Fitting an antibody to a loop on a putative pre-16S rRNA nuclease

This site on a putative pre-16S rRNA nuclease poses a mixed chemical problem. A loop presents greasy proline, leucine and tryptophan side chains amid polar backbone groups and charged residues. A binder has to cover the nonpolar surface while making up for the hydrogen bonds to water that it displaces. Here the binder is an antibody Fv. All the structures are modelled, and every effect on binding is computed from them rather than measured.

Target sequence: MRIMGLDVGTKTIGVALSDPLGWTAQGLTTIRRRNLAADLAALKELVRRYGVEELVVGLPRNMNGSLGPQAEAVRAFARHLQAEVGLPVHFFDERLTTVAAGRVLLEADLSRRRRRQVIDQVAATYILQGYLDRLGQNGV

Starting antibody: VH: QVQLVQSGAEVKKPGSSVKVSCKASGYTFTSSVISWVRQAPGQGLEWIGGINPSSGKTNYNAKFQGRVTITVDKSTTTAYMELSSLRSEDTAVYFCARALFLDGSLTMGVWGQGTTVTVSS VL: DIQMTQSPSSLSASVGDRVTITCKASQSSPYPVAWYQQKPGKAPKFLIYANSKRASGVPDRFSGSGSGTDFTLTISSLQPEDFATYFCQQSSDNQITFGQGTKLEIK

The two are predicted to dock like this:
């Protein structure tokens, strides 16, 4: 089973994939946003290419738990995405991510240009790995 | 630097169980899946199952479902594979491996030295 | 379940030869293939991931290619230390599957 994690920003979408057995997440790519139709088409192609069966979208809540304008925009995007790909779309609260994935960036030793792409993918990886870890704990 | 060191050879009777250990060092134990693979004499590689030490989630080859249990002890950075109701066809070398997820590929990057298990009357 | 069938099951070749080993999946899938080398009495050694990418320290005479159902491992100029058995592997549908192996003998 393959799950795709998304960090939907204003200018970019970070994309991560789970391994086929649902154990671990890793960054896949970063989509530079153009318009809704182009963004959805790019994601639909990734869904097809990697055999994705489920999506998880990070939800950037305020620390007090309320939804700001960014979170509402992400929810609106996710509804379009679900309609386009016909797959389950779940939200994951970004406040639940950990510092552990930040160490991956420090150890990567990448150029400044590649570091920006890695940062976007790391956020998506945090979201997806957190989701996978929650499923494992709940499955006990 | 990354090492997986397995327990010693075992000789078992049919119908009994075996528990093989795999001590990991040189990396963050909870960061990677531990997978188990066996190889019967003169045969190829057969995946048994694996575990994510962080979540405790296991996946098993359907062939072994019901006879195999894979566990971890995070405090000793050790994984275990227990196979029950042993038969002569379970005679094999049992390997643990650190599975890495790289560019959409789940691969066995580092392997233990192997543990020979012989099942005979 | 996806099954991986390797061919040939064994072959002999001379030092300097170009050798190609194939691995065929029973059905097309988006899941990439890895390759391993195993010498007698030893654990397998990781060679190739994601169809075509070499693991760290693997000589550039080893290359992988393929997609869909057909995957290959090529050794461009065979060396004496390449005598081994080679396995392909795919991870899909909550399973990890190995090919049956190809034994490479050096003449």
């Amino acid at each position: 089973m393959r799950i795709m994690g998304l960090d939907v920003g204003t200018k970019t979408i970070g994309v991560a994939l789970s391994d086929p057995l649902g154990w671990t997440a890793q960054g896949l790519t970063t989509i530079r946003r153009r318009n809704l139709a182009a963004d959805l088409a790019a994601l639909k192609e990734l869904v097809r290419r990697y055999g994705v069966e489920e999506l998880v979208v990070g939800l950037p809540r305020n620390m007090n738990g309320s939804l700001g304008p960014q979170a509402e925009a992400v929810r609106a995007f996710a509804r379009h995405l679900q309609a386009e790909v016909g797959l389950p779309v779940h939200f994951f609260d970004e406040r639940l991510t950990t510092v552990a994935a930040g160490r991956v960036l420090l150890e990567a030793d990448l150029s400044r240009r590649r570091r920006r792409q890695v940062i976007d993918q790391v956020a998506a990886t945090y979201i997806l790995q957190g989701y996978l870890d929650r499923l494992g704990q709940n499955g006990v | 630097q990354v090492q997986l060191v397995q327990s010693g050879a075992e000789v078992k009777k049919p119908g009994s169980s075996v528990k093989v250990s795999c001590k990991a060092s040189g990396y963050t134990f909870t960061s990677s899946v531990i997978s188990w693979v066996r190889q019967a004499p003169g045969q190829g590689l057969e995946w048994i199952g694996g575990i994510n030490p962080s979540s405790g989630k296991t996946n098993y080859n359907a062939k072994f479902q019901g006879r195999v249990t894979i566990t971890v002890d995070k405090s000793t950075t050790t994984a275990y594979m227990e196979l029950s109701s042993l038969r002569s066809e379970d005679t094999a070398v049992y390997f643990c491996a650190r599975a890495l997820f790289l560019d959409g590929s789940l691969t066995m990057g580092v392997w233990g030295q192997g543990t020979t298990v012989t099942v005979s009357s | 379940d996806i099954q991986m069938t390797q061919s040939p099951s064994s072959l002999s070749a001379s030092v300097g030869d170009r050798v190609t080993i194939t691995c065929k999946a029973s059905q097309s899938s988006p899941y990439p293939v890895a390759w391993y080398q195993q010498k007698p009495g030893k654990a397998p050694k990781f060679l190739i991931y994601a169809n075509s990418k070499r693991a760290s320290g693997v000589p550039d005479r080893f290359s992988g290619s393929g997609s869909g159902t057909d995957f290959t491992l090529t050794i461009s100029s065979l060396q004496p230390e390449d005598f081994a058995t080679y396995f392909c592997q795919q991870s899909s549908d909550n399973q990890i599957t190995f090919g049956q192996g190809t034994k490479l003998e050096i003449k």

Residues are numbered sequentially along each chain, not by an antibody scheme. At the start, heavy-chain Val33, Asn52, Lys57, Asn59 and Leu106 surround target Trp23. Heavy-chain Trp47 rests on target Leu21, and heavy-chain Phe101 lies against target Leu17, Ser18, Asp19 and Gln26. The light chain meets target Arg2, Pro20, Tyr50 and Gly51.

After heavy-chain Asn52Tyr, the binder is predicted to gain affinity over the starting design. The asparagine packs against target Trp23 and hydrogen-bonds to its backbone. Tyrosine gives up that bond but spreads across target Trp23, Thr24 and Gln129, and the broader coverage probably outweighs the loss. The mutation is carried forward.

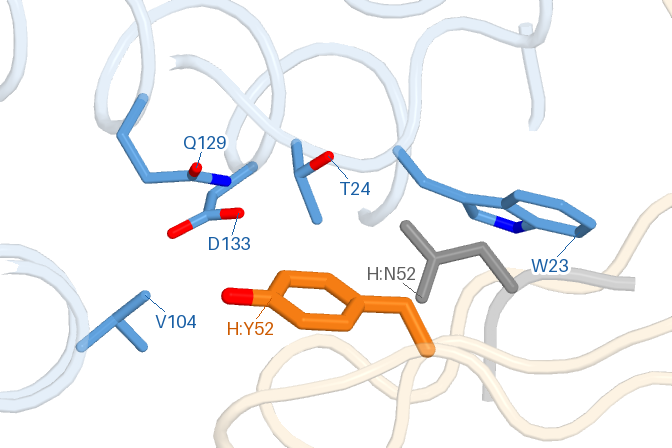
Heavy-chain Asn52Tyr near target Trp23, Thr24 and Gln129, with the old side chain gray, the new one orange and target residues blue. In every panel, a dashed line is a polar contact in that particular model; only those that persist from model to model count as bonds in the text.

Under light-chain Ser91Trp/Gln95Val, modelled binding is worse than in the best design so far. Ser91 sits against target Pro20, and tryptophan extends to Leu21 as well, while position 95 only grazes Leu21 either way. Elsewhere, heavy-chain Asn59 stops packing against that leucine, and heavy-chain Gly104 loses a backbone hydrogen bond to target Arg2. The large ring may be displacing the loop. Both mutations are dropped.

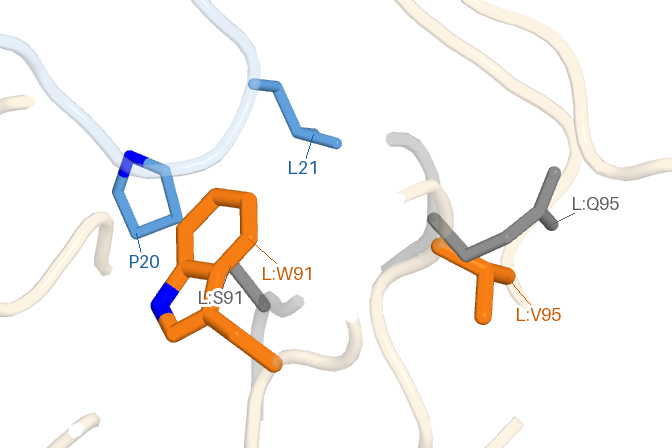
Light-chain Ser91Trp/Gln95Val beside target Pro20 and Leu21.

What heavy-chain Gly50Trp/Leu106His does to predicted binding is reduce it sharply. Gly50 lies at the edge of target Trp23, and Leu106 presses against target Asp19 and Trp23. The variant cannot be placed reliably, so its contacts are unknown. Crowding by tryptophan and the polarity of histidine are both plausible causes, and neither mutation is kept.

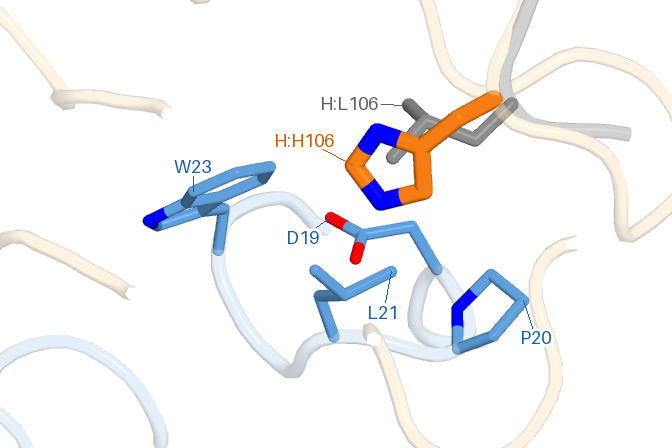
Heavy-chain Leu106His, overlaid on the earlier pose, with target Asp19, Leu21 and Trp23.

Heavy-chain Ser55Asn/Gly104Tyr is expected to make the antibody a stronger binder. Ser55 touches target Asp133, and asparagine adds a hydrogen bond to it. Tyr104 keeps glycine's backbone bond to target Arg2, packs against target Leu17 and Leu28, and hydrogen-bonds to the backbone of Gly27. A ring with a polar tip seems well suited to these strands, although this design alone cannot divide the credit. Both mutations are carried forward.

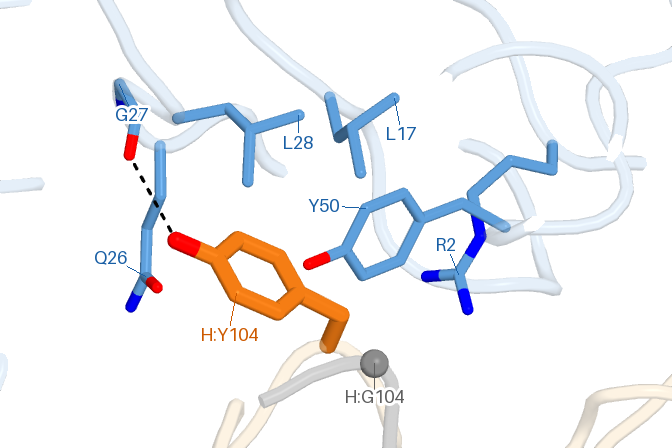
Heavy-chain Gly104Tyr among target Arg2, Leu17, Gly27 and Leu28.

For heavy-chain Leu102Trp with light-chain Pro30Gln, the computed change in binding is essentially none. Position 102 swaps a glancing contact with target Arg114 for one with Gln26, leaving the larger ring little to do. Gln30 retains proline's contact with target Tyr50 and adds Gly51. Gains and losses elsewhere may cancel, and the best design so far stands.

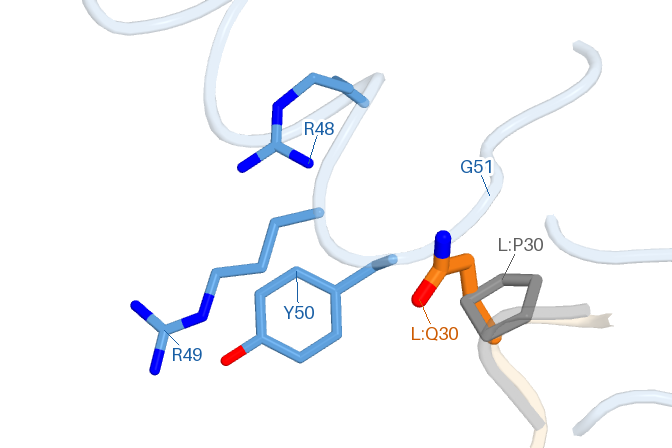
Light-chain Pro30Gln next to target Arg49, Tyr50 and Gly51.

The heavy-chain Ser31Gly mutation is neutral for predicted binding. Serine only brushes target Glu107, and glycine makes no lasting contact, so there appears to be little to lose here. Serine stays.

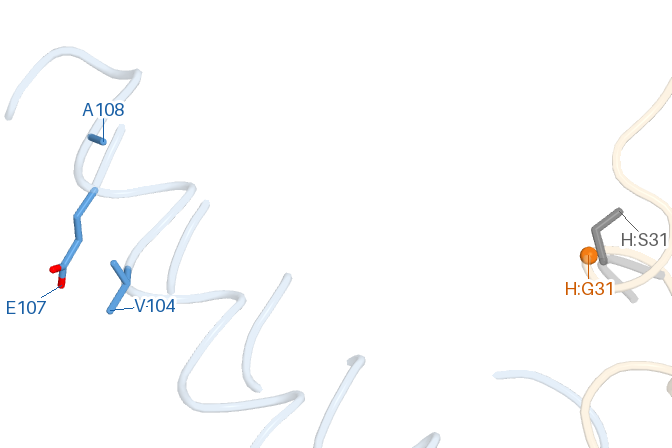
Heavy-chain Ser31Gly near target Val104, Glu107 and Ala108.

After heavy-chain Gly50His/Tyr52Ile, the binder shows a large loss in predicted affinity. Before the change, Gly50 skims target Trp23, and Tyr52 covers target Trp23 and Thr24. Afterwards, no dependable bound structure emerges. The design adds bulk beside the tryptophan and removes a useful aromatic ring, and either could be responsible. It is set aside.

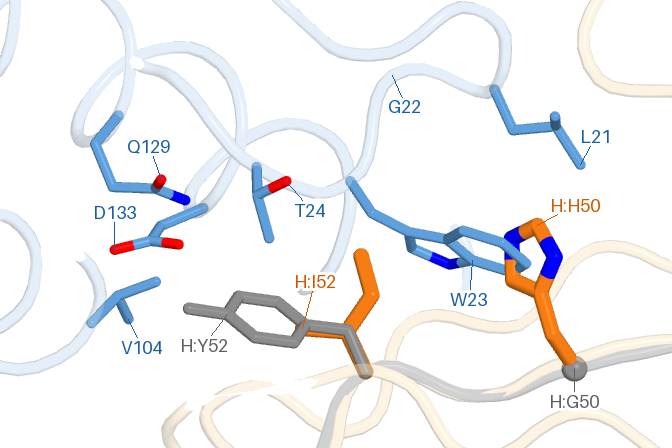
Heavy-chain Gly50His/Tyr52Ile, overlaid on the earlier pose, with target Leu21, Trp23 and Thr24.

Under heavy-chain Gly50Val/Ile51Val, computed binding is far worse. Both original residues lightly touch target Trp23, and the variant's placement is again too uncertain to read. Every design that replaces Gly50 has fared badly, which suggests that the loop needs the room glycine leaves, though each carries a second mutation. This pair is also discarded.

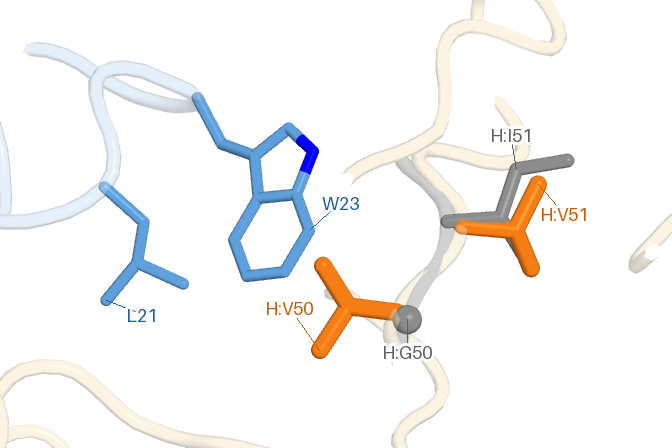
Heavy-chain Gly50Val/Ile51Val, overlaid on the earlier pose, with target Leu21 and Trp23.

What heavy-chain Asn55Arg/Asn59Leu does to modelled binding is weaken it greatly. Arg55 replaces the hydrogen bond to target Asp133 with a salt bridge. Leu59 still lies against target Leu21 and Trp23, but cannot make asparagine's hydrogen bond to the Leu21 backbone. Covering that backbone without a polar partner may be costly, as may accommodating the long arginine. Both asparagines stay.

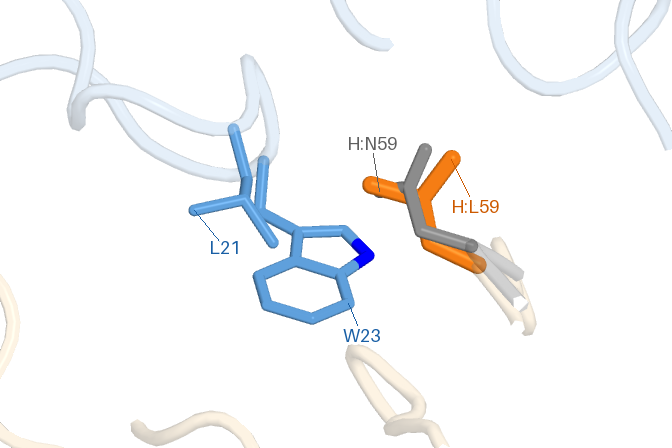
Heavy-chain Asn59Leu beside target Leu21 and Trp23.

Heavy-chain Ile51Leu is expected to leave the antibody about as potent a binder as the best design so far. Either side chain makes only marginal contact with target Trp23. This tolerance fits the idea that Gly50Val drives the earlier loss, although leucine is not a direct test of Ile51Val. Isoleucine is retained.

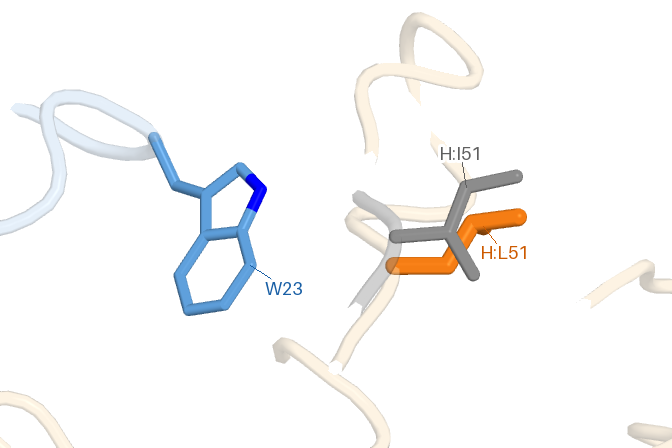
Heavy-chain Ile51Leu near target Trp23.

For heavy-chain Leu106Phe, the predicted change in binding is a decrease. Leucine fits against target Asp19, Leu21 and Trp23, whereas phenylalanine holds only Trp23. Heavy-chain Phe101 also loses touch with target Ala25, and contacts gained elsewhere evidently do not compensate. A branched side chain seems to follow this loop better than a flat ring, so leucine stays.

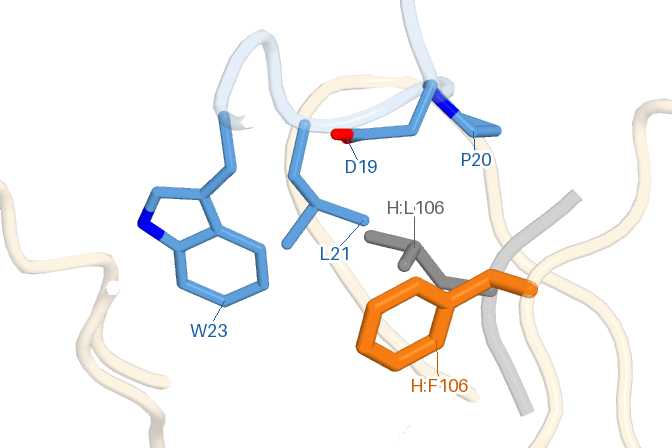
Heavy-chain Leu106Phe with target Asp19, Pro20, Leu21 and Trp23.

The heavy-chain Val33Ile mutation makes no real difference to computed binding. Both residues rest on target Trp23, and the extra carbon finds no new partner. Heavy-chain Asn55 loses its packing against target Asp133, with no clear net cost. The mutation is not kept.

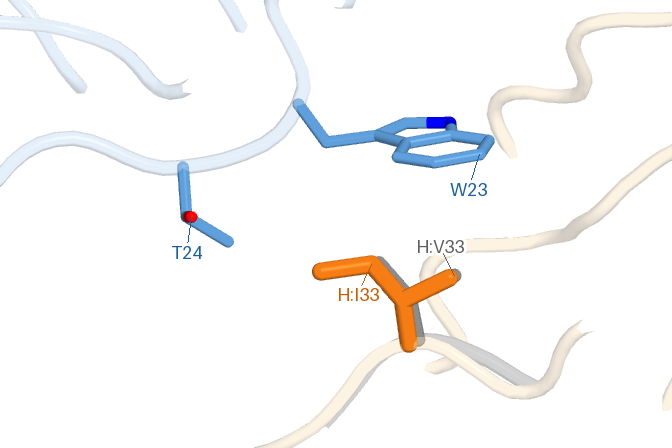
Heavy-chain Val33Ile beside target Trp23 and Thr24.

After heavy-chain Tyr104Gly, the binder is predicted to lose affinity. The packing against target Leu17 and Leu28 disappears, along with the hydrogen bonds to Arg2 and Gly27, and glycine merely grazes Arg2 and Pro20. Heavy-chain Phe101 and Leu106 lose contacts too. Because heavy-chain Asn55 remains, this reversal isolates a contribution from Tyr104, which may also steady its own loop. Tyrosine stays.

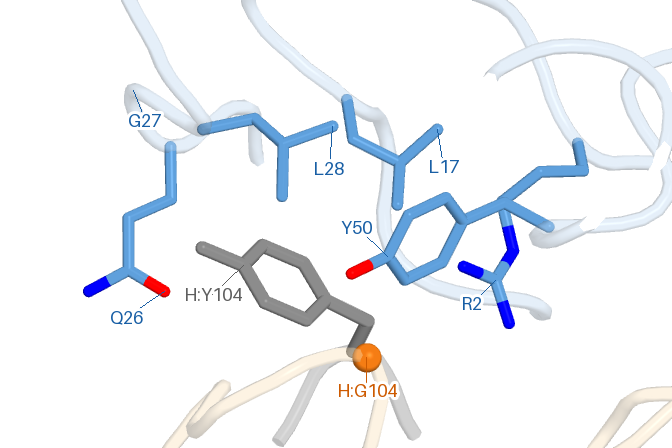
Heavy-chain Tyr104Gly among target Arg2, Leu17, Gly27 and Leu28.

Under light-chain Tyr31Ala/Asn94Asp, modelled binding is essentially unaffected. Alanine gives up tyrosine's packing against target Arg2 and Pro20, while aspartate preserves the hydrogen bond to the backbone of target Met1. Either that packing matters little or the mutations offset each other. Neither is carried forward.

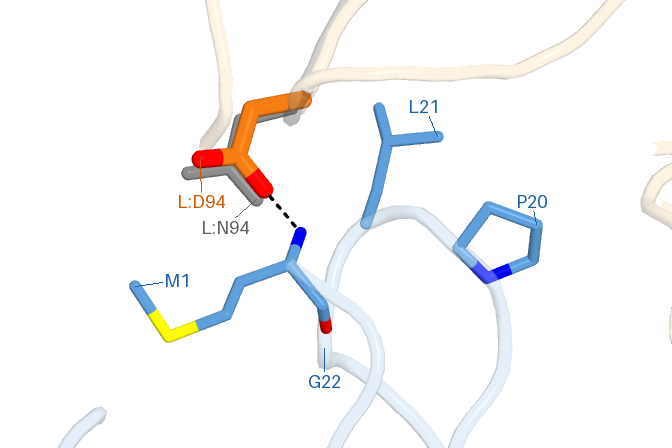
Light-chain Asn94Asp near target Met1, Pro20 and Leu21.

What heavy-chain Ser105Asp does to predicted binding is improve it. The contacts do not explain why: serine brushes target Arg2 and Pro20, and aspartate has no steady partner on the target. Meanwhile, light-chain Pro30 regains target Gly51, and heavy-chain Leu106 loses target Leu21. Longer-range attraction to Arg2 or a shift in loop shape is possible, but speculative. The mutation is kept.

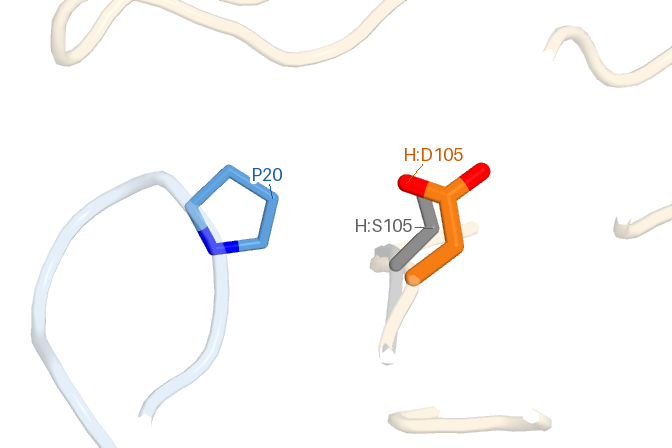
Heavy-chain Ser105Asp near target Pro20.

The best design overall carries heavy-chain Asn52Tyr/Ser55Asn/Gly104Tyr/Ser105Asp and an unchanged light chain. It is predicted to bind far better than the starting antibody, and its interface is modelled with confidence.

Final antibody: VH: QVQLVQSGAEVKKPGSSVKVSCKASGYTFTSSVISWVRQAPGQGLEWIGGIYPSNGKTNYNAKFQGRVTITVDKSTTTAYMELSSLRSEDTAVYFCARALFLDYDLTMGVWGQGTTVTVSS VL: DIQMTQSPSSLSASVGDRVTITCKASQSSPYPVAWYQQKPGKAPKFLIYANSKRASGVPDRFSGSGSGTDFTLTISSLQPEDFATYFCQQSSDNQITFGQGTKLEIK

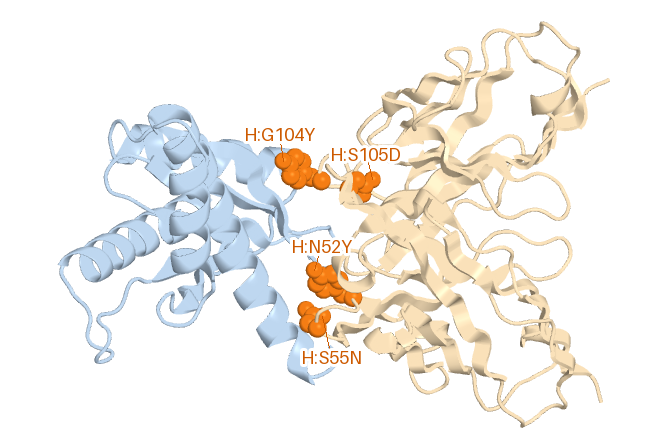
The whole final complex, with the target pale blue, the binder pale orange and the side chains that differ from the start as orange spheres.

The predictions favor a binder that fits closely around target Leu21 and Trp23 while hydrogen-bonding to the nearby backbone. On the heavy chain, that means tyrosine at 52, valine or isoleucine at 33, leucine at 106, and probably asparagine at 59 for the Leu21 backbone and at 55 for target Asp133. They also favor heavy-chain Tyr104, which combines packing and hydrogen bonding along the target's strands, and heavy-chain Asp105, for reasons that remain unclear. Heavy-chain Trp47, Lys57 and Phe101 contact the target at both start and finish, but their alternatives are untested.

The predictions argue against phenylalanine at heavy-chain 106 and glycine at heavy-chain 104. Less directly, because the mutations come in pairs, they warn against replacing heavy-chain Gly50, removing the polar group at heavy-chain 59, or putting a bulky ring at light-chain 91. Extra size appears to pay where it reaches additional target surface without crowding the loop.